# Nanobody variants against MmcQ

The target was the bacterial protein MmcQ: MNQREMLLTYAAGQYGTSPEYLWKNFPSYAVLRHNNMRAKWYALIANVPKMKLGLKEAGNVEIANFKCIPELIGALRQDKNILPAYHMNKEHWITVVLDNNFPDDELCRLMEESYRLTE

The starting nanobody, numbered sequentially rather than by an antibody scheme: QVQLQESGGGLVQPGGSLRLSCAASGFTGDYIAMYWVRQAPEKGLEWVSTILAFFGKKYYKDSVKGRFTVSRDNAKNTLYLQMNSLKPEDAAQYYCARIKYPRGGSKSKKYRGQGTQVTVSS

Structure prediction before any mutation:
Amino acid sequence: MNQREMLLTYAAGQYGTSPEYLWKNFPSYAVLRHNNMRAKWYALIANVPKMKLGLKEAGNVEIANFKCIPELIGALRQDKNILPAYHMNKEHWITVVLDNNFPDDELCRLMEESYRLTE
Amino acid sequence: QVQLQESGGGLVQPGGSLRLSCAASGFTGDYIAMYWVRQAPEKGLEWVSTILAFFGKKYYKDSVKGRFTVSRDNAKNTLYLQMNSLKPEDAAQYYCARIKYPRGGSKSKKYRGQGTQVTVSS
């Protein structure tokens, strides 16, 4: 099972939210936002070139962006799958590479924390 | 009403060991993370180690990896830092801290104790 589908399924079941595809030229970019009045984004799932993430390898990779408590970002970035946020404020967001090596249950907890931080 | 109290500091020789404890009282429910920071004289706060509430995943500052171990006992509501192979540069006031959501709120809140002194001298 790919981790994009796992996260989307988890979000639908836990939060009642469906992905939004806001850019026709970037069909892989799935935005998850709250159903409340503030409608803030709590995750972005995207397929992006590895070179855009500062990786030296060719090809594309799936990523997820989550909001995170600033005090934890430095620690979390010690994980090899966790990078400075792509296209988001690097002081408040992280990027996680979805390569099936990062544990699914840890991904869900990161998304849950982002969901709580954006309510 | 919530309190964090560090203990276990003291004087050790280089190469020695200390075990710091951080007892929490007045806390109910979940936390996001617990961590240790330290402050040497005339220096800013320096992050040392973090343990996440979920899964107990542990992170360390590079200079203490392999020498320090963070752990917790959730039944006793206590955070620990085992410090081995202590060096003079480890001398500092050590603080434990905790991040959690307040009941009914959406914004995280940080709590920090008063600290315990670690001195390393020959």
């Amino acid at each position: 099972m790919n981790q994009r589908e796992m996260l989307l399924t988890y979000a639908a079941g836990q939060y009642g939210t469906s992905p939004e595809y806001l850019w026709k030229n970037f069909p892989s970019y799935a935005v998850l936002r709250h159903n409340n009045m503030r409608a803030k984004w709590y995750a972005l799932i995207a397929n992006v070139p590895k070179m855009k993430l500062g990786l030296k390898e060719a090809g594309n990779v799936e990523i997820a962006n989550f909001k995170c408590i600033p005090e934890l970002i430095g620690a979390l970035r010690q994980d090899k799958n966790i990078l400075p946020a792509y296209h988001m404020n690097k002081e408040h967001w992280i990027t996680v590479v979805l390569d099936n090596n990062f544990p699914d249950d840890e991904l869900c907890r990161l998304m849950e924390e982002s969901y709580r931080l954006t309510e | 009403q919530v309190q964090l109290q560090e203990s276990g500091g003291g004087l050790v020789q280089p190469g020695g060991s200390l075990r710091l404890s951080c007892a929490a009282s007045g806390f109910t429910g979940d936390y996001i993370a617990m961590y240790w920071v330290r402050q040497a004289p005339e220096k800013g706060l320096e992050w040392v180690s973090t343990i996440l509430a979920f899964f107990g995943k542990k992170y360390y500052k590079d200079s203490v990896k392999g020498r320090f171990t963070v752990s917790r006992d959730n039944a006793k509501n206590t955070l620990y830092l085992q410090m081995n192979s202590l060096k003079p540069e480890d001398a500092a006031q050590y603080y434990c801290a905790r991040i959690k959501y307040p009941r009914g709120g959406s914004k995280s809140k940080k709590y920090r104790g008063q600290g315990t002194q670690v001195t390393v001298s020959s």

Every structure and binding outcome described here was predicted by computation, not measured.

## 1. Position 55

The first mutant changed F to R at position 55 in CDR2, where the phenyl ring lay against target residues D105, E106 and R109. This was predicted to be helpful, and the mutant became the baseline. The arginine formed a salt bridge with target D105, while the binder's neighbouring F54 gained contact with D105 and E106. A positive charge probably suited this acidic patch better than a second ring.

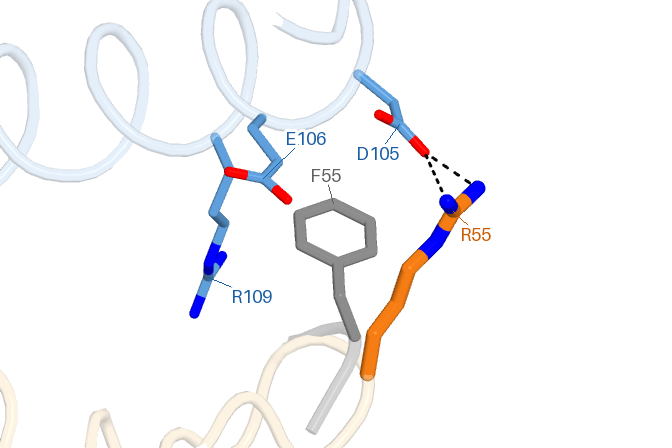
F to R at position 55, with the old side chain in gray, the new one in orange, and target D105, E106 and R109 in blue. Throughout, dashed lines are the polar contacts of just the one model drawn; the text counts only contacts that most of the models share.

## 2. Positions 55 and 101

Next, R to F at position 55 was paired with Y to F at position 101 in CDR3. The arginine had bridged to target D105, and the tyrosine had rested on target R116. The pair was predicted to be harmful and was dropped. F101 still met R116 and F55 touched D105 and E106; elsewhere, binder I32 gained target E113 and binder F54 lost D105. Given the first mutant, the missing salt bridge was the likelier cause, though position 101 was never changed alone.

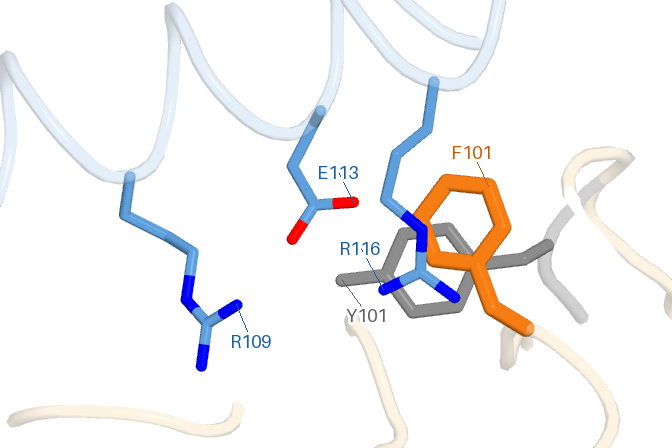
Y to F at position 101, with target R109, E113 and R116.

## 3. Position 52

Changing L to F at position 52 enlarged a CDR2 side chain that sat against target L72. The prediction was that this would be very harmful, so leucine stayed. The nanobody could no longer be placed reliably on the target, perhaps because a rigid ring did not fit where the two leucines had met.

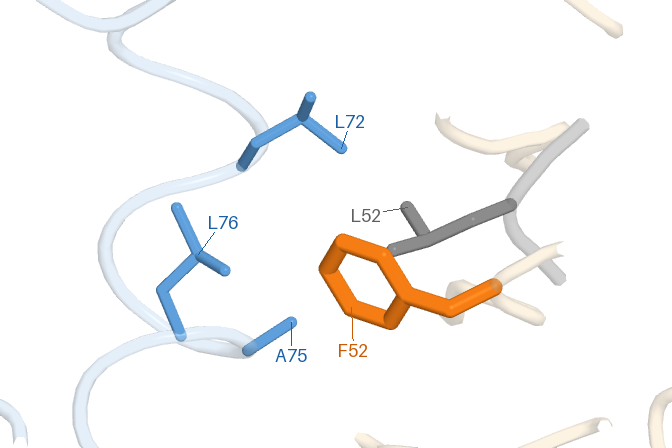
L to F at position 52, beside target L72, A75 and L76.

## 4. Position 32

In CDR1, I to K at position 32 replaced a residue that leaned on target I69. Lysine was predicted to be severely harmful and was not kept. No dependable complex emerged, but putting a charge against a hydrophobic side chain would plausibly cost both packing and hydration.

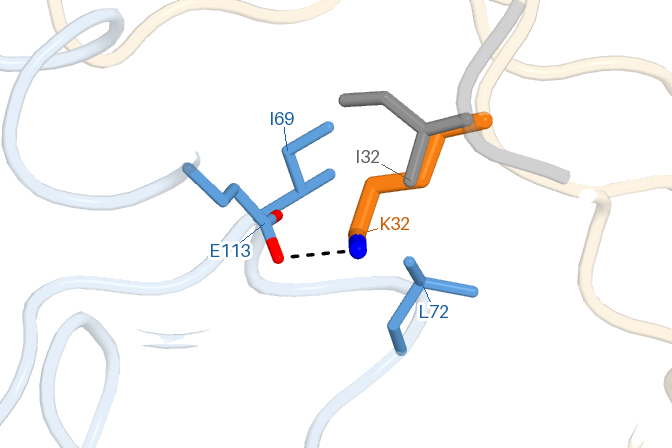
I to K at position 32, with target I69, L72 and E113.

## 5. Position 30

Also in CDR1, D to W at position 30 replaced an aspartate that only grazed target R116. This too was predicted to be very harmful, and the baseline stood. The binding mode became uncertain. So slight an original contact hardly explained the result, although added bulk or the lost negative charge may have mattered.

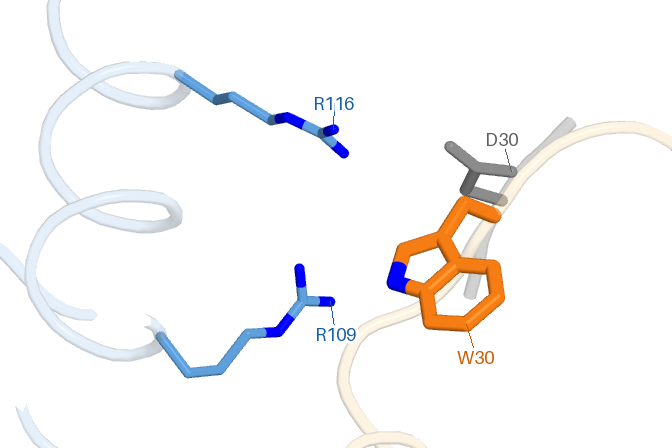
D to W at position 30, with the mutant laid onto the earlier design's pose near target R109 and R116.

## 6. Positions 52 and 54

This mutant combined L to I at position 52 with F to Y at position 54, both in CDR2. The leucine had contacted target L72, and the phenylalanine had covered target D105, E106 and R109. Together the changes were predicted to be highly harmful, and neither was retained. There was no trustworthy interface to inspect. Either the shifted branch point or the added hydroxyl could have disturbed a close fit.

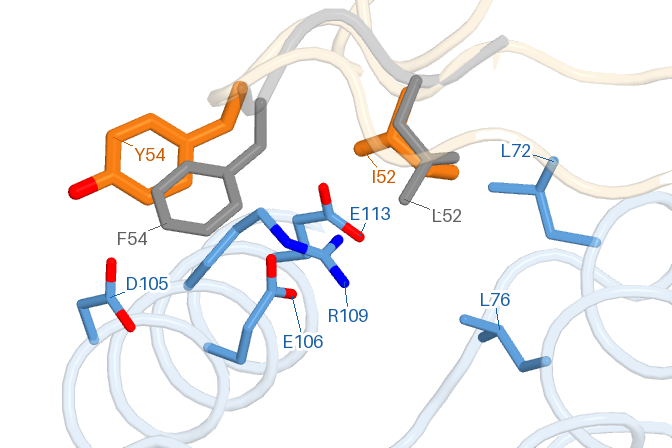
L to I at position 52 and F to Y at position 54, with target L72, L76, D105, E106, R109 and E113.

## 7. Positions 30 and 108

Here D to E at position 30 accompanied S to V at position 108 in CDR3. In the baseline, the aspartate brushed target R116 and the serine had no consistent partner. Predicted to be helpful, both changes entered the baseline. E30 formed a salt bridge with R116, and V108 settled against target I69. The acid's longer reach and the new hydrophobic contact were both plausible contributors, but their effects could not be separated.

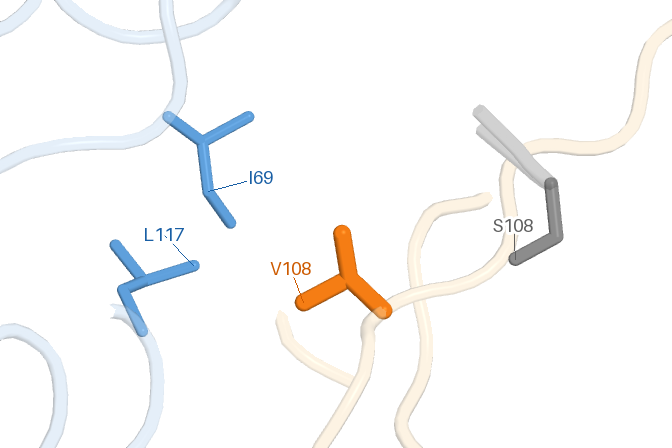
S to V at position 108, with the old binder laid onto the new pose beside target I69 and L117.

## 8. Positions 55 and 106

R to Y at position 55 came with S to D at position 106 in CDR3. The arginine had paired with target D105, while the serine just reached target R116 and E119. The combination was predicted to be strongly harmful and was set aside. No convincing bound arrangement remained. Losing the salt bridge may have been responsible, as may placing an acid near E119.

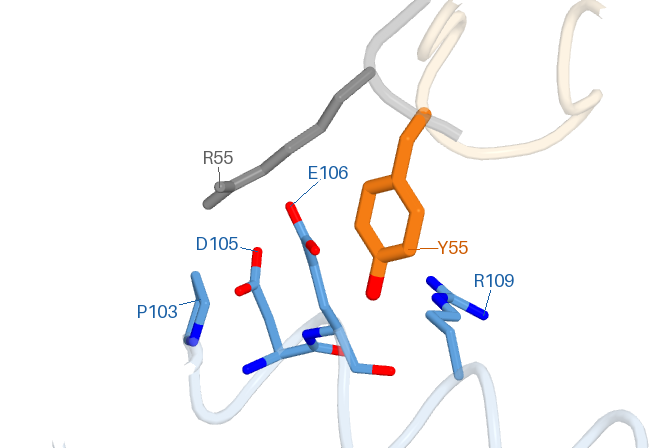
R to Y at position 55, with target P103, D105, E106 and R109.

## 9. Position 54

F to N at position 54 put a small amide in place of the ring spanning target D105, E106 and R109. The predicted effect was very harmful, so phenylalanine remained. The mutant had no well-defined position on the target. Although those three target residues are charged, their side chains have carbon stems, which the broad ring probably covered better than asparagine could.

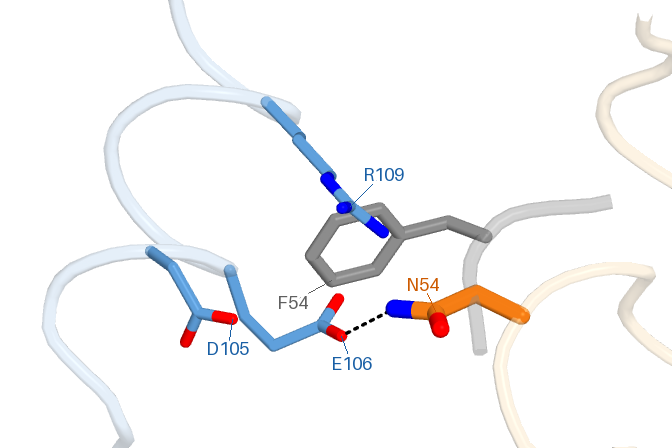
F to N at position 54, with target D105, E106 and R109.

## 10. Position 54

F to S at position 54 exchanged the same ring, with the same three target partners, for a still smaller side chain. Serine was likewise predicted to be very harmful and was discarded. Again the complex could not be modelled with confidence. The two polar replacements together suggested that this site needed a large nonpolar surface.

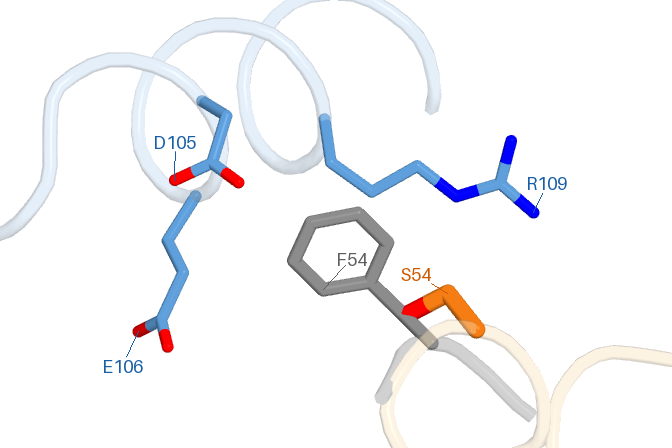
F to S at position 54, with the mutant laid onto the earlier design's pose beside target D105, E106 and R109.

## 11. Position 57

The change of K to Q at position 57 neutralized a CDR2 lysine that lay along target E106 and formed salt bridges with both it and target D79. It was predicted to be severely harmful, leaving the baseline as it was. The nanobody's placement became unreliable. Glutamine can donate hydrogen bonds, but presumably could not substitute for a positive charge between two acids.

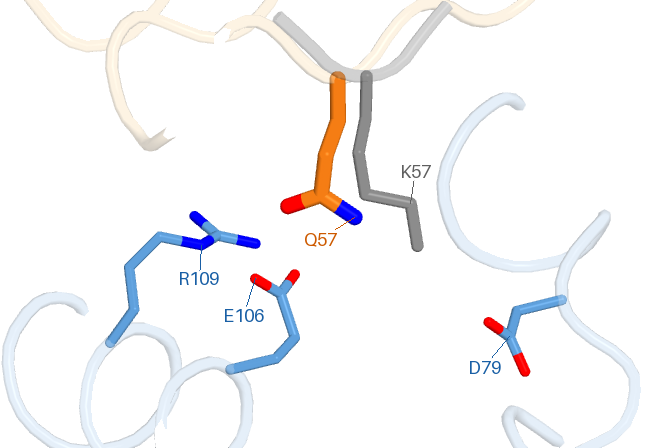
K to Q at position 57, with target D79, E106 and R109.

## 12. Position 35

Back in CDR1, Y to R at position 35 replaced a tyrosine in marginal contact with target E71. This change was predicted to be very helpful and gave a new baseline. R35 lay against E71, while the salt bridge from binder E30 to target R116 disappeared. Closer packing and complementary charge probably favored arginine, although no salt bridge from R35 was seen.

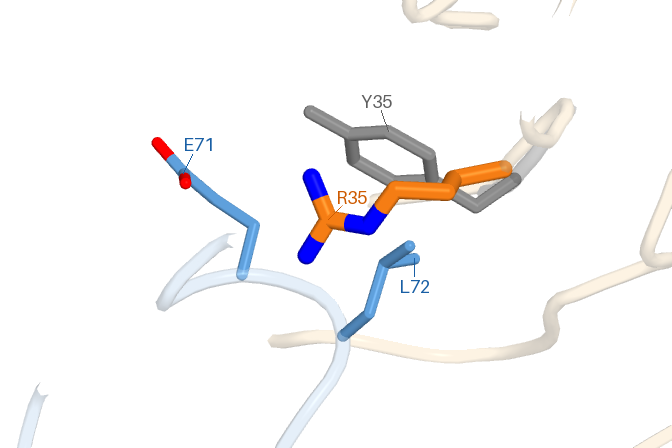
Y to R at position 35, beside target E71 and L72.

## 13. Position 30

E to Q at position 30 removed the charge from a glutamate that now only skimmed target R109. The amide was predicted to be highly harmful, and glutamate was kept. Q30 made no persistent contact with the target, and the contacts did not explain so large an effect. Longer-range attraction to target R109 and R116 was one possibility, consistent with the earlier tryptophan result.

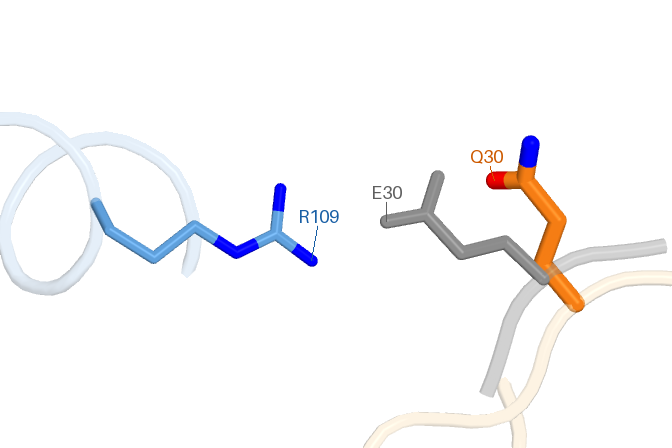
E to Q at position 30, with target R109.

## 14. Position 110

In CDR3, K to M at position 110 replaced a lysine that rested against target E71 and formed a salt bridge with it. Methionine was predicted to be strongly harmful, so the baseline held. No credible binding geometry was obtained. Because methionine preserves much of lysine's length and flexibility, the lost charge was the likely problem.

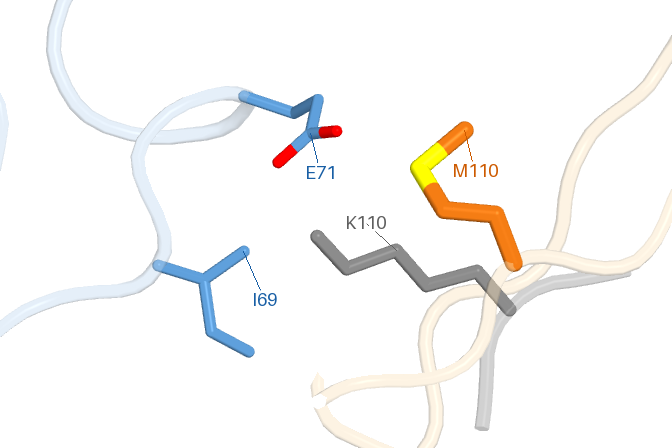
K to M at position 110, with the mutant laid onto the earlier design's pose near target I69 and E71.

## 15. Position 102

P to N at position 102 altered a CDR3 proline that sat against target R116. It was predicted to be harmless but brought no advantage, and was not carried forward. N102 had no lasting target contact, while binder E30 regained its salt bridge with R116. One interaction may have compensated for the other.

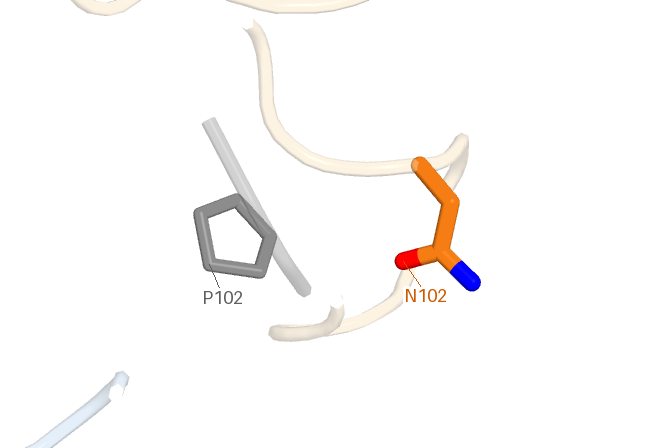
P to N at position 102, with the old binder laid onto the new pose and no target residue close enough to draw.

## The best design and what MmcQ favors

Mutant 12 ranked best and was predicted to be far better than the starting nanobody. It carried D to E at position 30, Y to R at position 35, F to R at position 55 and S to V at position 108.

Its sequence: QVQLQESGGGLVQPGGSLRLSCAASGFTGEYIAMRWVRQAPEKGLEWVSTILAFRGKKYYKDSVKGRFTVSRDNAKNTLYLQMNSLKPEDAAQYYCARIKYPRGGSKVKKYRGQGTQVTVSS

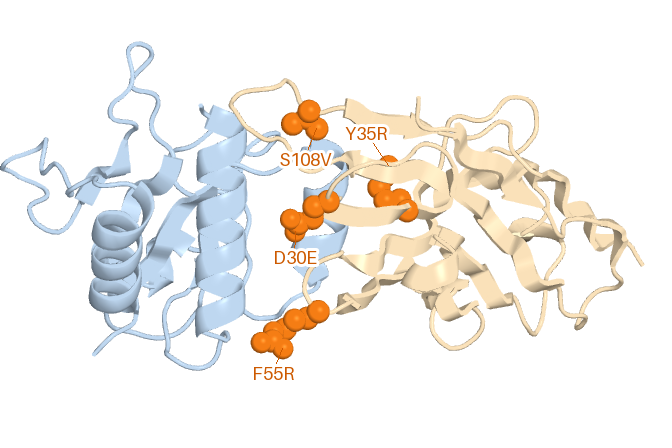
The whole final complex, with the target in pale blue, the binder in pale orange, and side chains that differ from the start as orange spheres.

The predictions favored positive binder side chains opposite the target's acids: R55 at D105, K57 between D79 and E106, and R35 and K110 at E71. They also favored nonpolar cover for target I69 and L72, supplied by binder I32, A33, I99 and V108, and a phenylalanine at position 54 across target D105, E106 and R109. Leucine remained preferable at binder position 52 and an acid at position 30, although neither made a steady contact in the final model.

Binder W47, Y59 and Y60 engaged the target stretch from A75 to D79 but were never varied. Binder Y101 lay against target R109, E113 and R116, while the adjacent position 102 tolerated asparagine.

The predictions argued against neutralizing binder positions 30, 55, 57 or 110, putting lysine at 32, placing an aromatic ring at 52, or trading the ring at 54 for a small polar side chain.